# Designing a nanobody against a DUF3224 protein

The target is a DUF3224 domain-containing protein from the PVC group of bacteria, possibly just one domain of it. The site spans its N-terminal strand, a second stretch of strand residues and nearby loops.

Target sequence: MRLTIEAEVTLTGVFMEKDQIILNYEGEIGKYGHVFFNHKLTPSDSQETKGSFTGFARTVLNDGGSIQGTLSGVWKRSGPNFRIHSLDDAIGIEDQNYVEITVDIITKNGSLKLFNLYEHW

Starting nanobody: DVQLVESGGGLVQAGGSLRVSCAASGRTSSIDAMGWFRQAPGKEREFVAAIAWLAGRTYYADSVKGRFTISRDSAKNTVYLQMNSLKPEDTAVYYCAAGQPVRVSHITRPEEYEYWGQGTQVTVSS

Co-folded model of the target and the binder:
């Protein structure tokens, strides 16, 4: 897998629900432009330090159009610091990506690395 | 392989306008950004403008902001640079470039662009 995009992302909301943590983000993600996305985190341990997630992304294109994506993967945290591993499928185009995110839910700052799954397909 | 062909250069008086275009052909699915760089005699190549291909987000050098507009026609795999209020210091060979910059801030870096056109001359007389 080849690293294709690095970007900063910002949490726009952190929703603490009884059985889920919902992280909402925005960022300027290279060729995709400005992207709003979320992770609905489901803990898999009693201390709520790791689990799985599902989510969605939506771009804002300059022509007023949008590209959507489905996100899924796993997460882990140490205190307020989360590490996210995501497999992303873009709807309507060929792009499929592996994405790593680290984010601090108190400062709401995060970083994203995006890898193209099929560079040489 | 990707081939880039520029057109539309020429001679124009200061204050005038000119539009250059760049058509991409070949393996264009490997292009994440297209843009324009320029090189005047005795100077290094400098960034002018770029467009993120999928999103259409545009980027400009400070020296051209408000005067130049980059746009694209994705159906034709073509990028355009509309140059208004031209000055003698805009005189240069304008090169079309295509590549896959890793960061948004890297879109201004020529080393992030794998493919280059042969250039088109723009000359602005006083």
């Amino acid at each position: 897998m080849r690293l294709t995009i690095e970007a900063e992302v910002t949490l726009t909301g952190v929703f603490m629900e009884k059985d889920q943590i919902i992280l909402n983000y925005e960022g300027e993600i290279g060729k995709y432009g400005h992207v709003f996305f979320n992770h609905k985190l489901t803990p898999s341990d009693s201390q709520e330090t790791k689990g799985s997630f599902t989510g969605f992304a939506r771009t804002v294109l300059n022509d007023g159009g949008s590209i959507q994506g489905t996100l899924s993967g796993v997460w882990k945290r140490s205190g307020p610091n989360f590490r996210i591993h995501s497999l992303d499928d873009a709807i309507g185009i060929e792009d499929q990506n592996y994405v790593e995110i680290t984010v601090d839910i108190i400062t709401k700052n995060g970083s994203l690395k995006l890898f193209n799954l099929y560079e040489h397909w | 392989d990707v081939q880039l062909v520029e057109s539309g250069g020429g001679l124009v008086q200061a204050g005038g306008s000119l539009r250059v275009s760049c058509a991409a052909s070949g393996r264009t699915s490997s292009i994440d950004a297209m843009g324009w760089f320029r090189q005047a005699p005795g100077k290094e190549r400098e960034f002018v403008a770029a467009i993120a291909w999928l999103a259409g987000r545009t980027y400009y050098a400070d020296s051209v902001k408000g005067r130049f507009t980059i746009s694209r026609d994705s159906a034709k795999n073509t990028v355009y640079l509309q140059m208004n209020s031209l000055k003698p210091e805009d005189t240069a060979v304008y090169y079309c470039a295509a590549g896959q910059p890793v960061r948004v801030s890297h879109i201004t870096r020529p080393e992030e662009y794998e493919y280059w056109g042969q250039g088109t001359q723009v000359t602005v007389s006083s």

Numbering runs sequentially along each chain, without an antibody scheme. All structures and binding outcomes here are computed predictions, not measurements. Each variant is built on the current lead, initially the starting nanobody, and compared with it. Replacements are always in the binder.

## 1. R57K/Y59S/R103K

R57 in CDR2 forms a salt bridge with target E28, which Y59 only grazes. R103 in CDR3 pairs with target E6 and E8. What does R57K/Y59S/R103K do?

It is predicted to bind worse. The lysines keep the E28 and E6 bridges, but E8 is lost and S59 makes no lasting contact. Lysine's shorter reach may contribute.

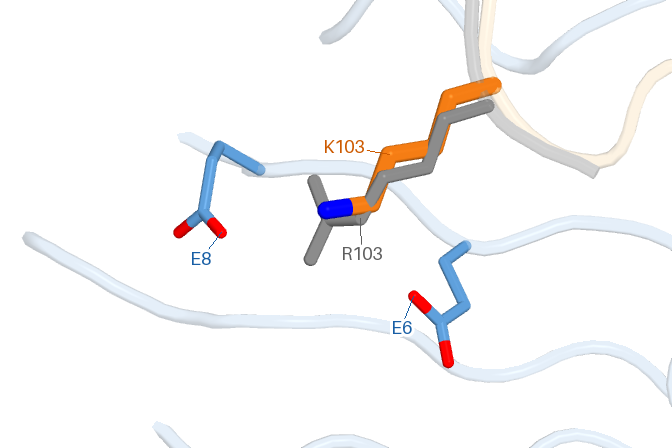
R103K beside target E6 and E8, with the old side chain gray, the new one orange and target residues blue. Only one of the repeated predictions is pictured each time, with dashes for its possible hydrogen bonds; the discussion ignores those that don't recur across predictions.

## 2. G56Y/R57S/R103T

G56 hydrogen-bonds through its backbone to target N62, while both arginines pair with glutamates. How does G56Y/R57S/R103T compare?

It scores far below the lead, with no reliable binding pose. Lost charge pairing could be responsible, as could bulk in place of a flexible glycine.

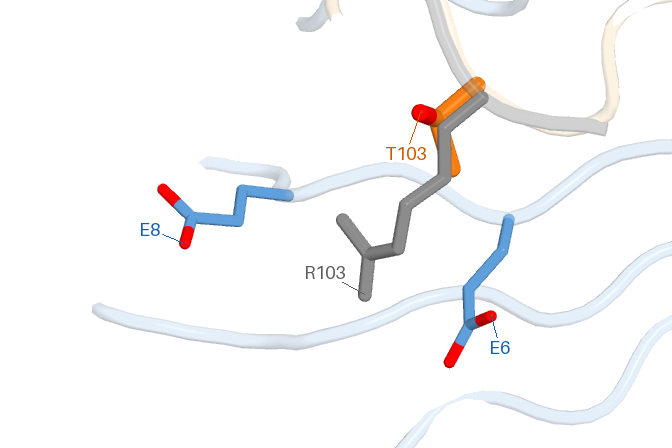
R103T with target E6 and E8.

## 3. L54Y/A55V/Y59A

L54 rests against target K31, Y32 and I67. A55 lies on Y32 and bonds backbone to backbone with K31, while Y59 skims E28. What follows from L54Y/A55V/Y59A?

Predicted binding weakens sharply, and the nanobody cannot be confidently placed. Larger side chains may crowd this close approach of the backbones.

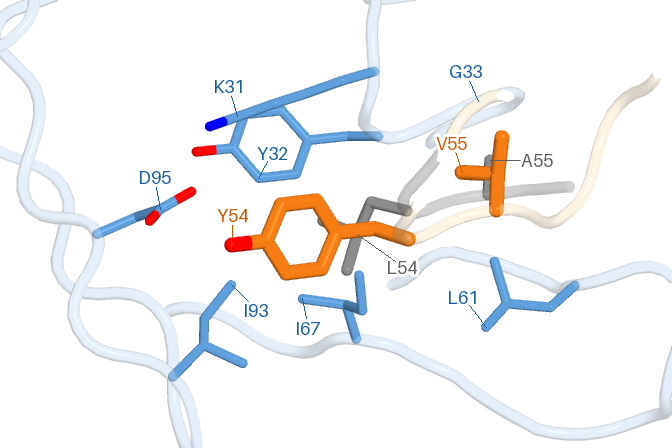
L54Y/A55V near target K31, Y32 and I67.

## 4. A52H/P101Y

A52 in CDR2 brushes target G30 and K31, and P101 in CDR3 brushes T4. What happens with the aromatic rings of A52H/P101Y?

The variant is far inferior by the score, and its pose is uncertain. Such faint original contacts explain little, though crowding or altered loop shape is possible.

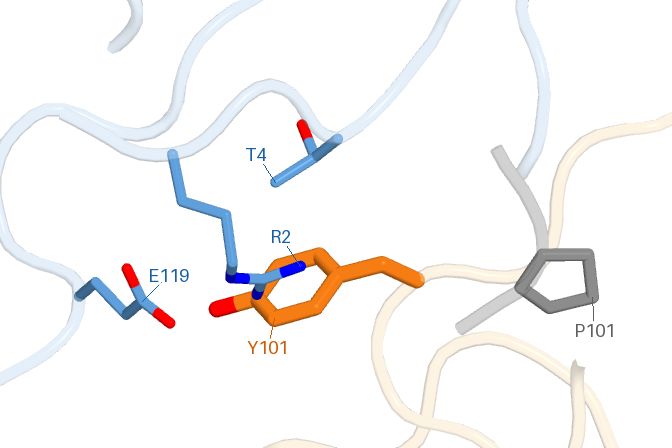
P101Y overlaid on the earlier design's pose, near target R2, T4 and E119.

## 5. A55F/Q100L/R103K

A55 contacts target K31 and Y32, Q100 in CDR3 hydrogen-bonds to R2, and R103 pairs with E6 and E8. How does A55F/Q100L/R103K fare?

It is predicted to bind much worse, without a dependable pose. Leucine cannot make glutamine's side-chain hydrogen bond, and phenylalanine may not fit, but the effects cannot be separated.

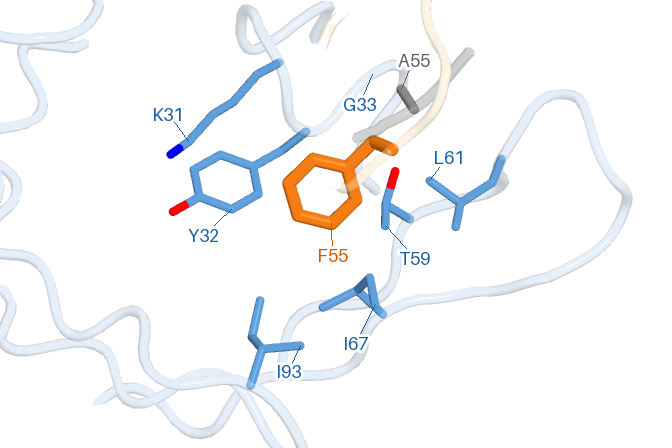
A55F near target K31, Y32 and L61.

## 6. A55Y

A55 sets its methyl group against target Y32 and bonds to the K31 backbone. What does A55Y do alone?

It is expected to reduce affinity greatly, and no convincing pose emerges. This isolated replacement suggests that position 55 has little room, consistent with the valine and phenylalanine variants.

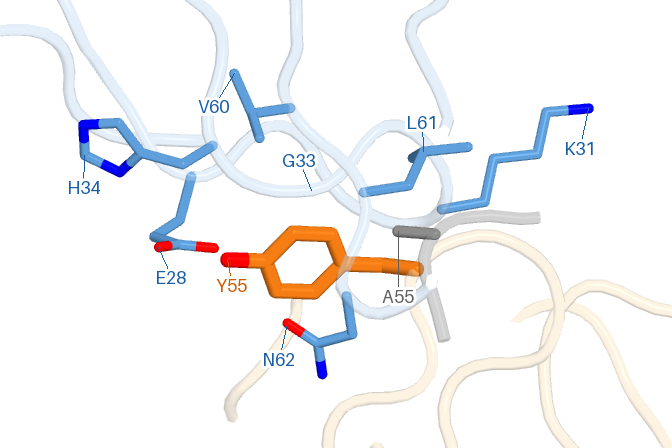
A55Y near target K31, G33, L61 and N62.

## 7. V102M

V102 in CDR3 lies against target I5 and E6 and shares a backbone hydrogen bond with E6. What comes of V102M?

It is predicted to bind better and becomes the current lead. M102 keeps those contacts and also reaches L3 and T4, so the longer nonpolar chain probably covers more of the strand.

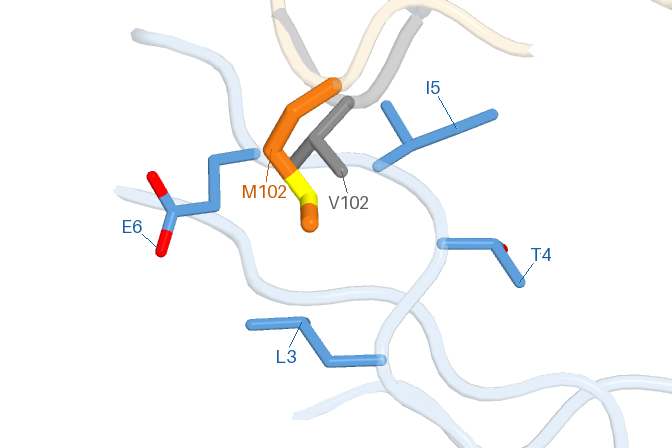
V102M along target L3, T4, I5 and E6.

## 8. R103S/E112H

R103 now packs and pairs with target E6, while E112 in CDR3 has no persistent target contact. Where does R103S/E112H land?

It scores below the lead. S103 scarcely reaches E6, and H112 stays unengaged. A52 gains packing on K31, but M102 loses I5, and A55 and G56 lose their backbone bonds to N62. Removing the salt bridge may loosen the wider interface.

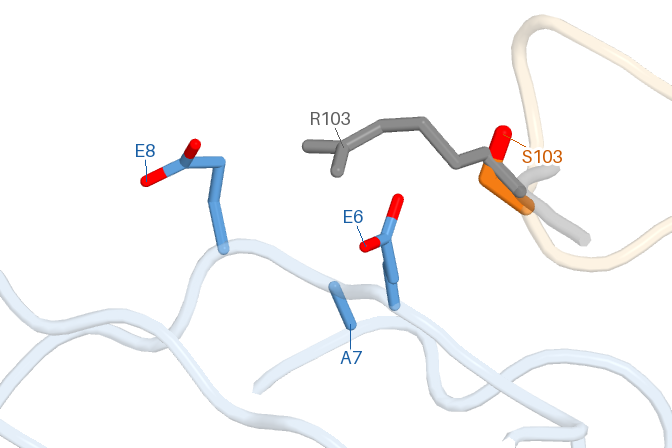
R103S beside target E6, A7 and E8.

## 9. L54I/M102L

L54 touches target K31, Y32 and I67, while M102 covers L3 through E6. What is the effect of L54I/M102L, which keeps both nonpolar?

The pair is expected to enhance affinity and is carried forward. L102 preserves methionine's contacts. I54 gives up I67 but gains a backbone hydrogen bond with K31. That bond may help, though neither replacement is tested alone.

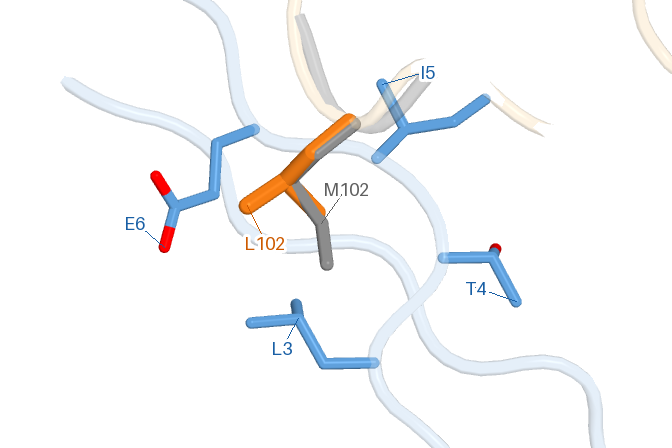
M102L along target L3, T4, I5 and E6.

## 10. L102S/R103G/V104S

L102 covers target L3 through E6, R103 pairs with E6, and V104 lightly touches E28. How does CDR3 respond to L102S/R103G/V104S?

Predicted binding falls steeply, with no trustworthy pose. These small residues probably sacrifice nonpolar packing and charge pairing together.

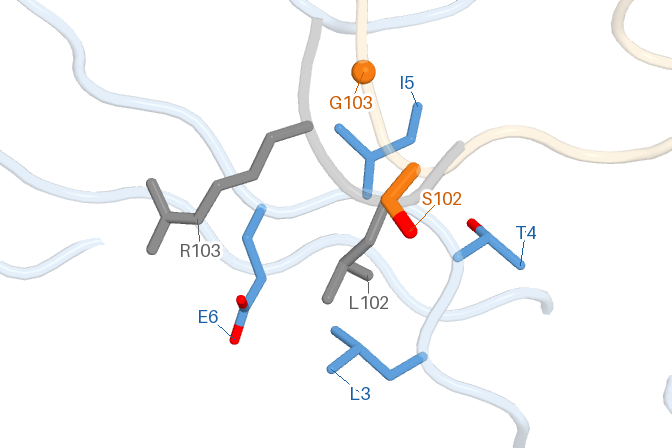
L102S/R103G beside target L3 through E6.

## 11. A55T/L102T

A55 rests on target Y32 and makes backbone bonds with K31 and N62. L102 lines the N-terminal strand. What about A55T/L102T?

This variant scores far below the lead, and its placement is unresolved. Threonine may be too bulky at 55, too short and polar at 102, or both.

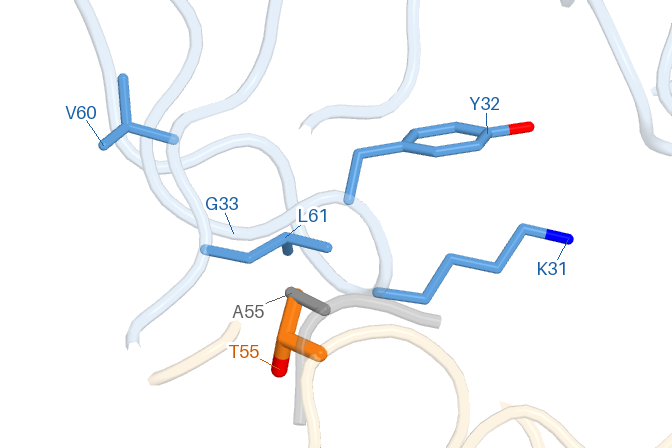
A55T near target K31, Y32 and L61.

## 12. R57G

R57 forms its salt bridge with target E28. What happens when R57G removes the side chain?

The design is predicted to bind worse. The bridge disappears, and G57 merely grazes N62. This position appears to benefit from a side chain that engages the target.

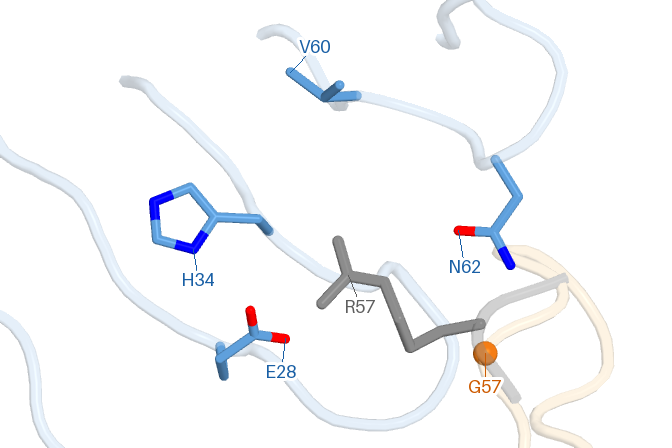
R57G near target E28, H34, V60 and N62.

## 13. R57L/Q100D/L102W

R57 pairs with target E28, Q100 bonds to R2, and L102 covers L3 through E6. How does R57L/Q100D/L102W measure up?

It is far inferior by the score and has no credible pose. Aspartate could in principle pair with R2, but any benefit may be outweighed by the lost E28 bridge or tryptophan's bulk.

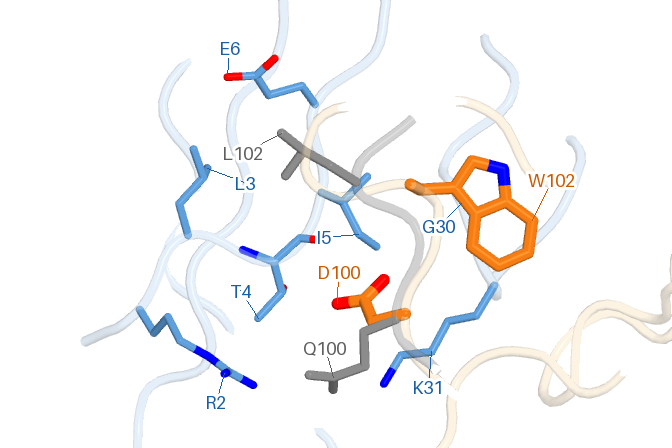
Q100D/L102W overlaid on the earlier design's pose, near target R2 through E6.

## 14. A52G/R57S/L102E

A52 now packs against target K31, R57 pairs with E28, and L102 lies along L3 through E6. What results from A52G/R57S/L102E?

It is expected to reduce affinity severely, leaving the pose in doubt. Two positions lose side-chain reach, and E102 may be repelled by target E6.

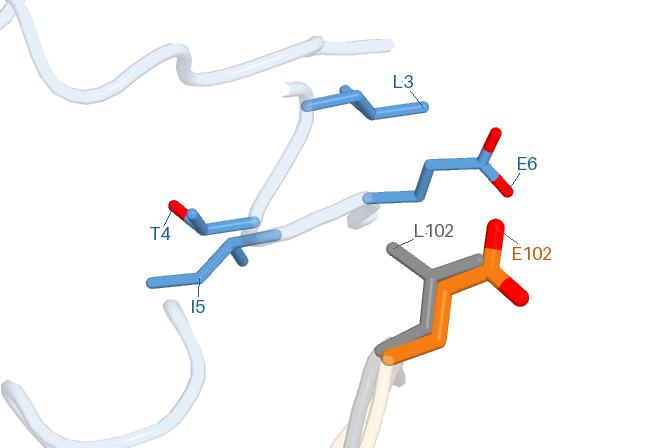
L102E overlaid on the earlier design's pose, beside target L3 through E6.

## 15. R57P/L102E

With R57 on target E28 and L102 on the N-terminal strand, what does R57P/L102E bring?

Predicted binding is much weaker, again without a secure pose. Proline may distort CDR2, and glutamate may suit the strand poorly. Both L102E variants also remove R57, so glutamate's own cost is unknown.

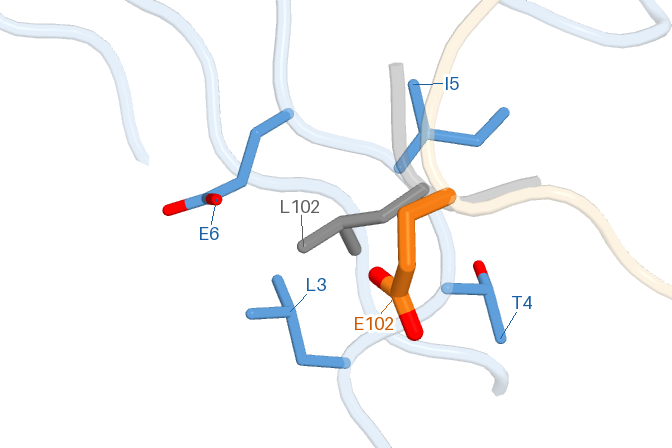
L102E with target L3, T4, I5 and E6.

## 16. S30R/R57Y/Q100R

S30 in CDR1 has no stable target contact, R57 pairs with target E28, and Q100 bonds to R2. How does S30R/R57Y/Q100R perform?

It is predicted to strengthen binding and becomes the current lead. Y57 trades the salt bridge for packing on G33, L61 and N62 and hydrogen bonds to the H34 and V60 backbones. R30 and R100 both form salt bridges with target E119, and R30 also bonds to its backbone. R100 packs against R2 despite their like charges. Together, the new contacts probably outweigh that repulsion and the lost bridge.

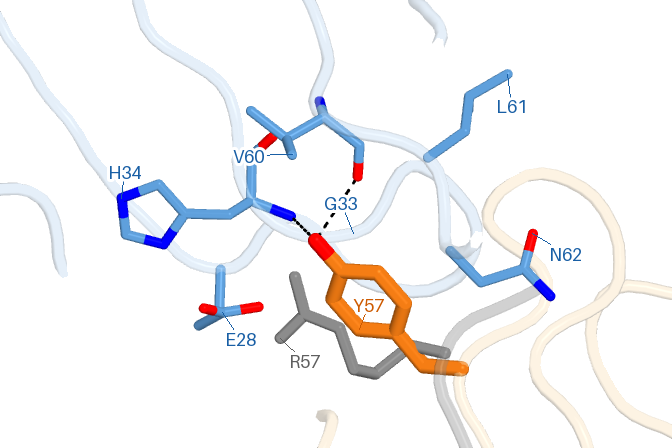
R57Y among target E28, G33, H34, V60, L61 and N62.

## 17. D32H/R103S

D32 in CDR1 packs and forms a salt bridge with target K31, as R103 does with E6. What does D32H/R103S change?

It scores far below the lead. H32 touches I5 and K31, and S103 only skims E6. Both salt bridges are gone, and the added packing apparently cannot compensate.

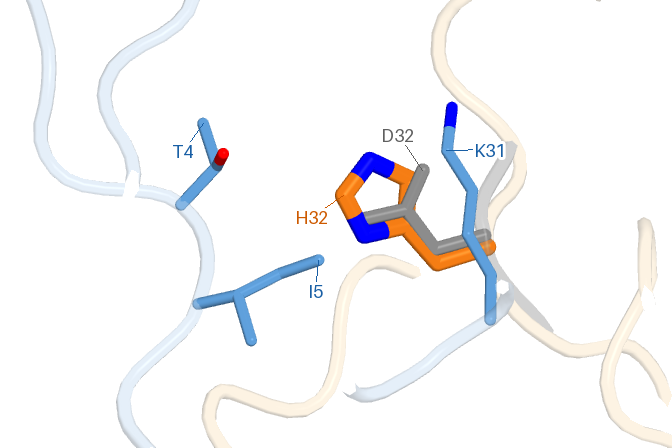
D32H near target T4, I5 and K31.

## What this target wants from a binder

The best design is variant 16, carrying S30R/L54I/R57Y/Q100R/V102L. It is predicted to bind far better than the start, with a confidently modelled interface.

Final nanobody: DVQLVESGGGLVQAGGSLRVSCAASGRTSRIDAMGWFRQAPGKEREFVAAIAWIAGYTYYADSVKGRFTISRDSAKNTVYLQMNSLKPEDTAVYYCAAGRPLRVSHITRPEEYEYWGQGTQVTVSS

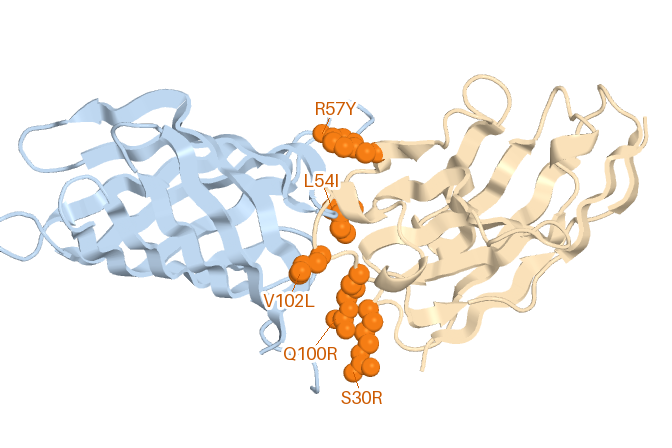
The final complex, with the target pale blue, the binder pale orange and side chains that differ from the start as orange spheres.

Along the target's N-terminal strand, the predictions favor a medium-sized nonpolar residue, methionine or leucine, at binder position 102. In CDR2 they favor nonpolar I54 and small A55 against target K31 and Y32, with G56 bonding to N62. Y57 supplies both packing and hydrogen bonds, though it is tested only alongside the two new arginines.

The favored charges complement the target: binder D32 meets K31, R103 meets E6, and R30 and R100 meet E119.

The clearest things to avoid are tyrosine at 55 and glycine at 57, each predicted to weaken binding on its own. Other larger residues at 55, small polar, acidic or very bulky residues at 102, and replacements of D32 or R103 also score poorly, but only in combinations, so those cautions are less certain.